Nanobody substitutions against bacterial aspartate aminotransferase

Target, bacterial aspartate aminotransferase (possibly a single domain): MVATILSNEALRAIWEQELTDMRQRIHRMRQLFVNTLQEKGAEQDFSFIINQNGMFSFSGLTKEQVLRLRDEFGVYAVNSGRVNVAGMTPDNMAPLCEAIVAVL

Starting nanobody, numbered sequentially like the target: EVQLAESGGGLVEPGGSLRLSCAASGRFSPFDGLGWGRQAPGKQRELVATIDVFGDKEYVDSVKGRFTISRDNAKNTVYLQMNSLKPEDTAVYYCNAERPGPGFFIEESWGQGTQVTVSS

Folding the sequences together gives this model.
Amino acid sequence: MVATILSNEALRAIWEQELTDMRQRIHRMRQLFVNTLQEKGAEQDFSFIINQNGMFSFSGLTKEQVLRLRDEFGVYAVNSGRVNVAGMTPDNMAPLCEAIVAVL
Amino acid sequence: EVQLAESGGGLVEPGGSLRLSCAASGRFSPFDGLGWGRQAPGKQRELVATIDVFGDKEYVDSVKGRFTISRDNAKNTVYLQMNSLKPEDTAVYYCNAERPGPGFFIEESWGQGTQVTVSS
């Protein structure tokens, strides 16, 4: 039965574990993202992304490059150049990085 | 829908301080990022400070060392402490919420804004 009444401390512990798991996955995706950009031939150094935190990163892309990603590749980032790292996975990483390298 | 309610704006002399508050409600997720943007007369709106679910903060260079963003997750409220205010900080300040959208997109929501005026 999942109707067990959890204390405020137990709910906090569950929440904190979920945050820890998410932070670790996002860190792994930041590393994979930077490595995959290098493997796909990016000449620019994107290693600064590894030092960023949170679910979103500033990519360093210009507004013109962001518009090309949308128009030419159907990859949607906001005009500021920030991207949703939480949406990155090992399966979608290669097409994403290929599109980014193409607009650099 | 997420709903964002700003307060705390006003008129202040150069060098003064203000604290902005923004309460988030409605379809707000604890994983959403919170932040503040501003729009000065004749300029485009710019993000000035963000804070994510992990408590990590980012600022634009023009406010670093003067502005501090903070978050109270129990109240779903974000604050912007603005110190050493300059006339150049005069703007409408908007609360911002950011959530993961489809794929790599960031879905943004903005409040109605609160006026901050810094003048002698």

All structures and binding effects here come from computation, not measurement.

The first variant, F54->V with F104->W, is a large predicted loss for binding. In the starting binder, F54 in CDR2 lies against target L19, M22, R23, I26 and G54, while F104 in CDR3 meets target G87, M88, N92 and L96. The variant has no reliable pose. Valine may be too small or tryptophan too bulky, but the effects cannot be separated.

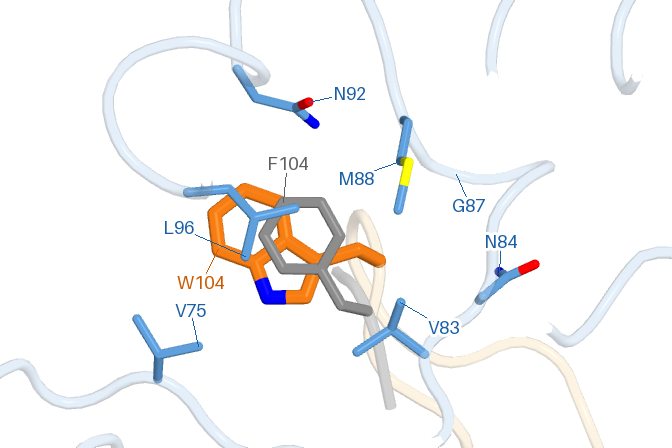
F104->W near target N84, M88 and L96, with the old side chain gray, the new one orange and target residues blue. Each close-up shows one of several predicted models, with close polar atoms joined by dashes; the discussion ignores those that don't recur across predictions.

F31->V with F105->H is classed as neutral for predicted affinity. In CDR1, V31 keeps target W15 but gives up M22. In CDR3, H105 still touches target Y76 but loses the backbone hydrogen bond to it and the contacts with A77 and V78. Binder G101 gains a backbone hydrogen bond to target N84 and binder I106 reaches V78, which may compensate. The starting design remains the running best.

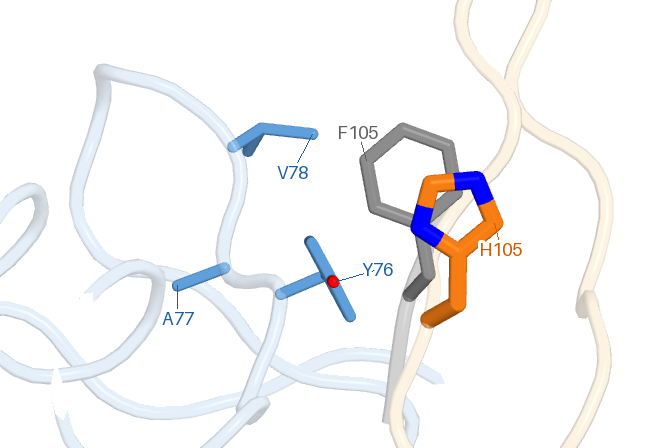
F105->H near target Y76, A77 and V78.

If F54->Q and F105->Q are introduced, binding is expected to weaken. Both replace a ring with a polar amide, and no dependable pose emerges. Glutamine plausibly suits the largely nonpolar surface around target L19, M22 and I26 poorly, though the substitution beside target Y76 may also contribute.

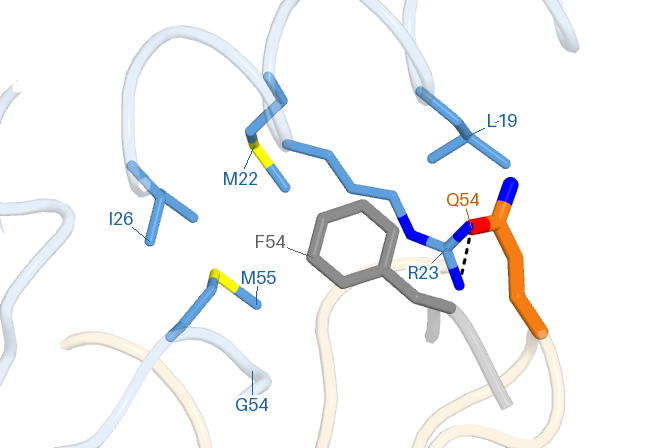
F54->Q near target L19, M22, R23 and I26.

The computed verdict on F31->S with F54->I is detrimental. Serine removes the ring that covers target W15 and M22, and isoleucine keeps position 54 hydrophobic but makes it branched and smaller. The binder cannot be placed with confidence, perhaps because both substitutions reduce its cover of the same target helix.

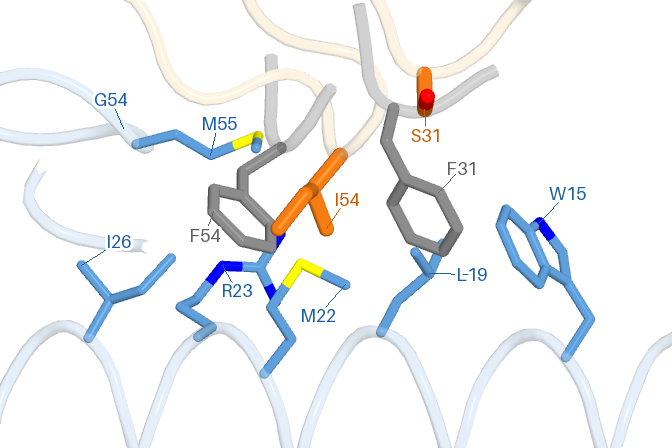
F54->I and F31->S near target W15, L19, M22 and I26.

Introduced together, F54->H and F104->W are a large predicted setback. Histidine keeps a flat ring for the patch around target L19 and M22, but a smaller, more polar one. The pose is again uncertain. Since W104 is shared with the first variant, it could account for much of either loss.

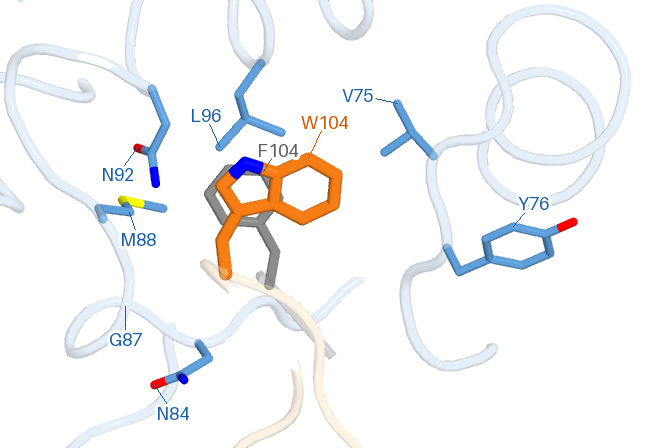
F104->W near target V75, N84, M88 and L96.

D32->Y with R99->K is a predicted gain for binding. Binder position 32, in CDR1, has no steady target contact before or after, and position 99, in CDR3, only grazes target F56 with either side chain. Binder D52 even loses its hydrogen bond and packing with target G54, so the contacts do not explain the gain. Both substitutions carry forward into the running best.

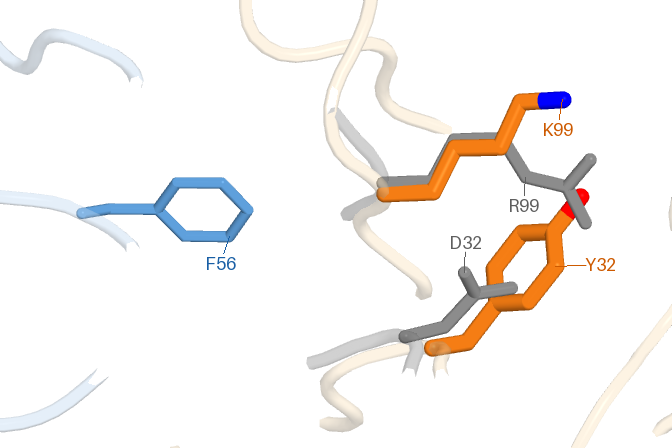
R99->K and D32->Y, with target F56.

P100->K with E108->D is classed as strongly reducing predicted affinity. Binder P100 rests on target M55 and F56, whereas E108 only brushes target R82. The variant has no trustworthy pose. A flexible, charged lysine may both loosen CDR3 and suit that nonpolar surface poorly, but its effect is not isolated.

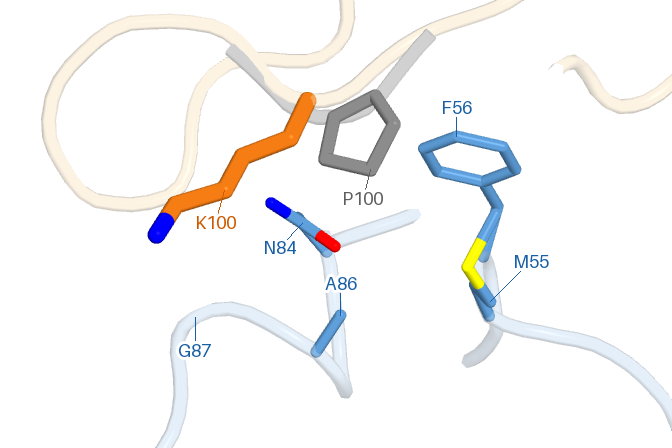
P100->K near target M55, F56 and N84.

With F104->H and I106->V, binding is expected to weaken sharply. Binder F104 sits among target V75, M88 and L96, and I106 lies against target F56, R82, V83 and N84. No reliable pose remains. Adding polarity at one hydrophobic contact while shortening the other may undermine the hold of CDR3.

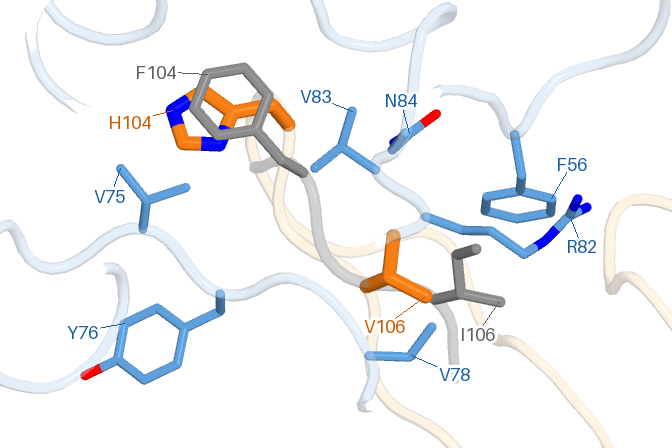
F104->H and I106->V near target F56, V75, R82 and N84.

F31->Y with F104->S comes out as detrimental in the prediction. Binder Y31 keeps target W15 and M22, adds M55 and hydrogen-bonds to E18. Binder S104 keeps the backbone bond to target N84 and bonds to the backbone of Y76, but loses all the nonpolar packing, including M88 and L96. The new hydrogen bonds apparently do not make up for that.

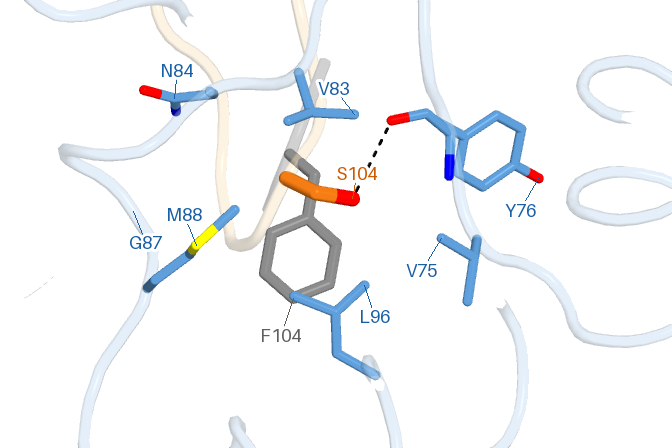
F104->S near target Y76, N84, M88 and L96.

In this binder, G101->L with F104->P is a predicted improvement. Both positions keep their backbone hydrogen bonds to target N84, and P104 still touches target M88 and L96 while giving up V75, G87 and N92. In CDR2, D52 gains a hydrogen bond to the target M55 backbone and D56 gains one to the G54 backbone. Replacing glycine and adding proline both restrict a loop, which may hold CDR3 in a favorable shape. The pair joins the running best.

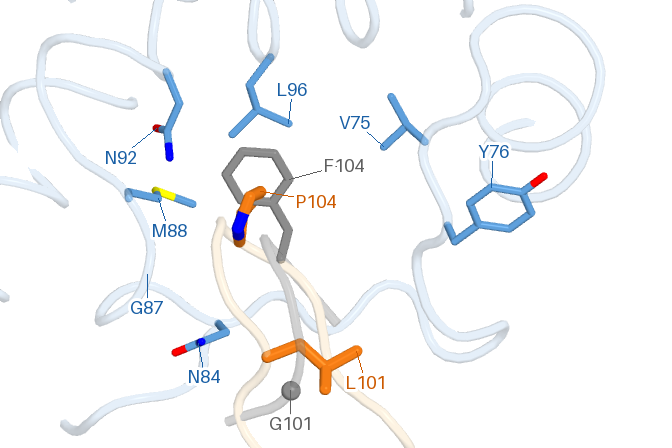
F104->P and G101->L near target N84, M88 and L96.

F54->L with P104->R is a large modelled loss for binding, and leaves the pose unresolved. Leucine is hydrophobic but lacks the flat face that binder F54 presents to target L19, M22, R23 and I26. Arginine puts a charge where proline meets target M88 and L96. Either could be responsible.

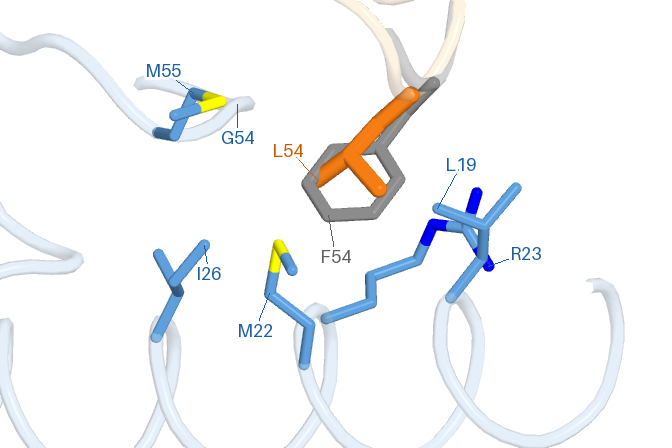
F54->L near target L19, M22, R23 and I26.

V53->I with F105->G is classed as enhancing predicted affinity. Binder I53 keeps target W15 but loses L19 and M55, and G105 only skims target Y76 and N84. Binder I106 now forms a backbone-to-backbone hydrogen bond with target Y76, while binder E58 loses a salt bridge to target R82. Glycine may let the loop settle into this backbone pairing, although neither substitution is tested alone. Both enter the running best.

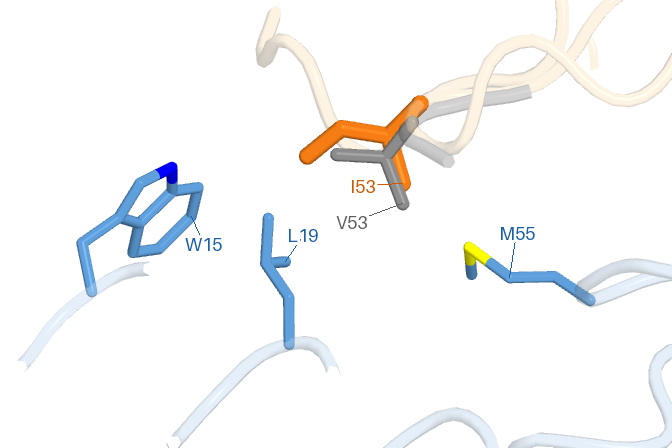
V53->I near target W15, L19 and M55.

If K57->I and P104->F are introduced, binding is predicted to weaken. Binder position 57 makes no steady contact either way. The restored F104 keeps the backbone bond to target N84 and reaches beyond M88 and L96 to target F33, V75, V83 and I100. Wider contact does not explain a loss, so the cost may lie in removing proline's rigidity or in the CDR2 substitution.

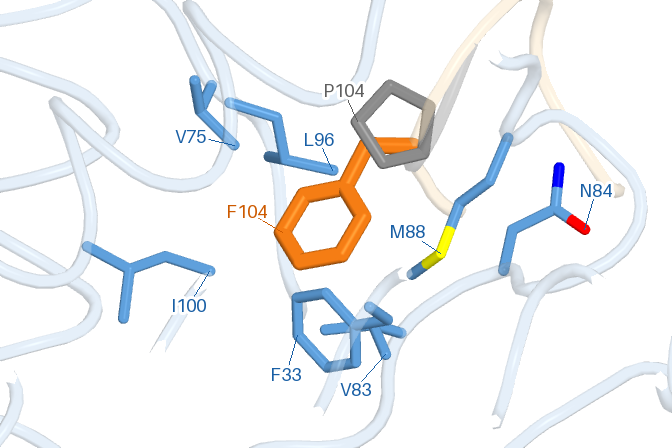
P104->F near target F33, V75, M88 and L96.

The computed verdict on F54->E with G103->S is strongly detrimental, with no dependable pose. Glutamate brings a charge to the patch formed by target L19, M22 and I26, even though R23 is nearby. Binder G103 hydrogen-bonds to target N84 through its backbone, and serine may not adopt the same geometry.

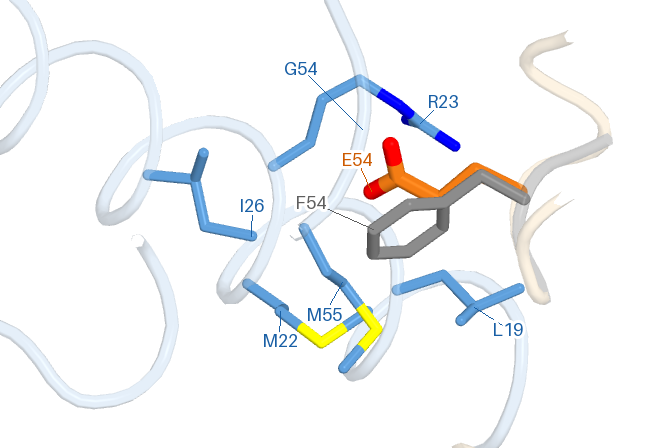
F54->E near target L19, M22, R23 and I26.

Together, D52->S and D56->T are a large predicted setback. Binder S52 loses the hydrogen bond to the target M55 backbone and the contact with F56. Binder T56 keeps target N53 but loses the salt bridge to R23 and the hydrogen bond to the G54 backbone. Small hydroxyl side chains appear unable to replace this CDR2 carboxylate network.

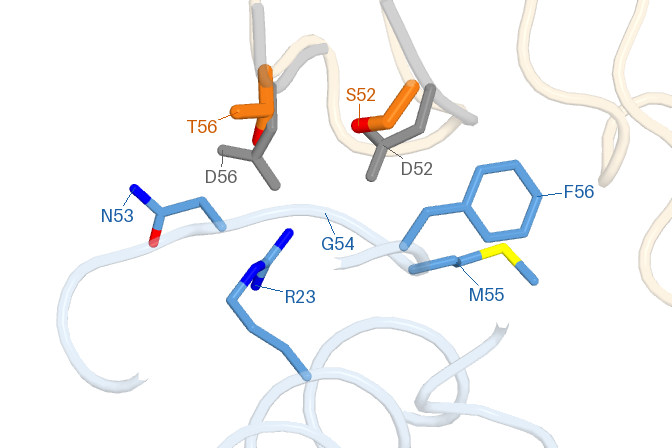
D56->T and D52->S near target R23, N53, G54 and M55.

F31->Y with D56->F is a predicted loss for binding. Binder Y31 touches target W15 and M22 just as phenylalanine does. Binder F56 lies against target R23, N53 and G54 but can form neither the salt bridge nor the hydrogen bond of aspartate, which is the likelier source of the loss.

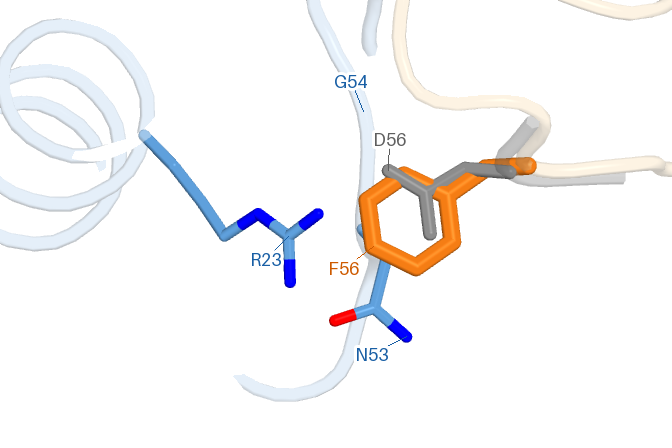
D56->F near target R23, N53 and G54.

E98->D with L101->A is classed as greatly lowering predicted affinity. Binder D98 keeps the salt bridge to target R82 and the contact with F56, but no longer packs along R82. A101 keeps the backbone bond to target N84. Elsewhere, binder T50 leaves target R82 and P104 leaves M88, while a few other contacts form. The shorter side chains may shift the loops, but the contacts only partly explain so large a drop.

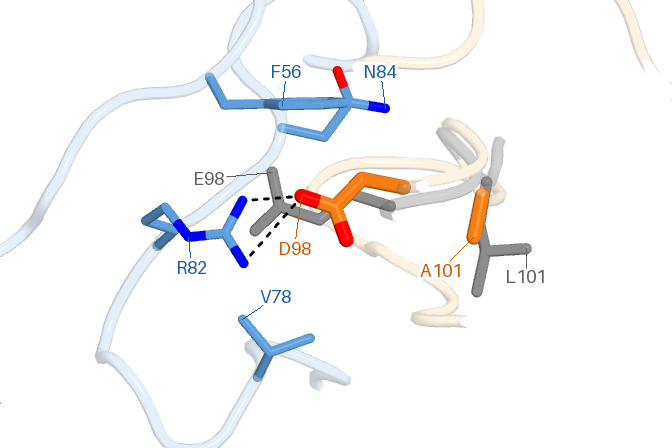
E98->D and L101->A near target F56, R82 and N84.

With D56->I and L101->I, binding is expected to weaken. Binder I56 stays against target N53 and G54 without the R23 salt bridge or the G54 hydrogen bond. I101 keeps its backbone bond to target N84, while binder E98 loses packing against target F56 and R82. As with threonine and phenylalanine at position 56, the missing carboxylate is a plausible cause.

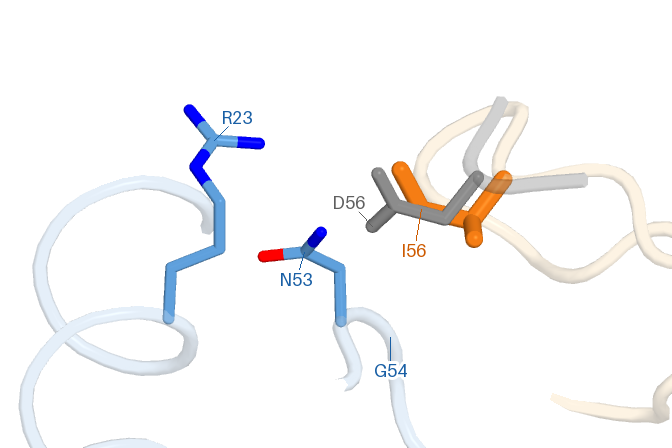
D56->I near target R23, N53 and G54.

I53->N with E108->D is computed to be detrimental. Binder N53 loses target W15 and only grazes M55, and binder F31 slips off target M22. D108 touches target V78 as glutamate does. The contacts point to weaker hydrophobic cover of the target helix, although E108->D is never tested alone.

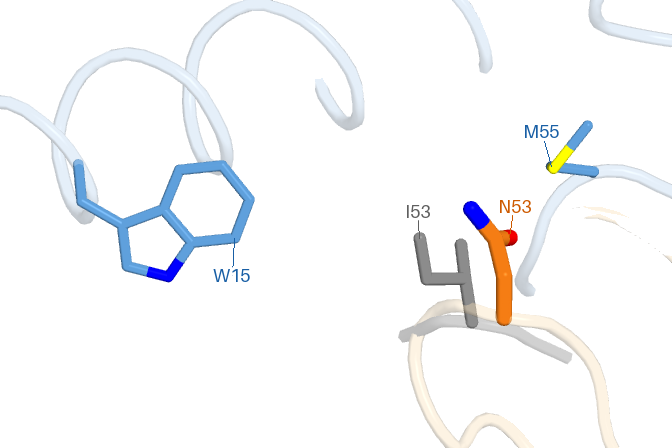
I53->N near target W15 and M55.

The best design overall carries D32->Y, V53->I, R99->K, G101->L, F104->P and F105->G. It is predicted to bind far better than the start, with moderate confidence in the modelled interface.

Final nanobody: EVQLAESGGGLVEPGGSLRLSCAASGRFSPFYGLGWGRQAPGKQRELVATIDIFGDKEYVDSVKGRFTISRDNAKNTVYLQMNSLKPEDTAVYYCNAEKPLPGPGIEESWGQGTQVTVSS

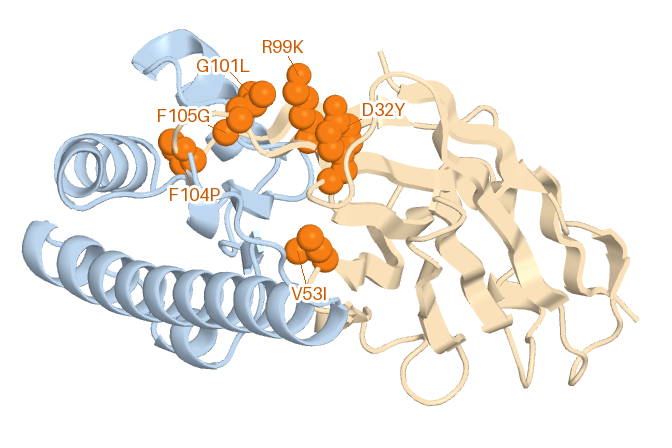
The final complex, with the target pale blue, the binder pale orange and side chains that differ from the start as orange spheres.

Because every variant pairs two substitutions, preferences at single positions are inferences. On the target helix running through W15, L19, M22, R23 and I26, the predictions favor hydrophobic cover from binder F31, I53 and especially F54. Every variant replacing F54, whether with an aliphatic, polar or charged residue, loses a reliable pose. Beside this patch they favor aspartates at binder 52 and 56, which bond to the target backbone at M55 and G54, with D56 also pairing with target R23.

In CDR3, the predictions favor a full-length glutamate at 98 against target R82, proline at 100 on target M55 and F56, and isoleucine at 106 against target F56, V78 and the R82 to N84 strand. Much of the remaining hold comes from backbone hydrogen bonds, from binder L101, G103 and P104 to target N84 and from I106 to target Y76. Loop shape seems to matter more than bulk here, with a compact, nonpolar proline at 104 against target M88 and L96 and no ring needed at 105. The predictions argue against replacing F54, removing the CDR2 carboxylates, shortening E98, or placing polar or charged side chains at binder 53, 100 or 104.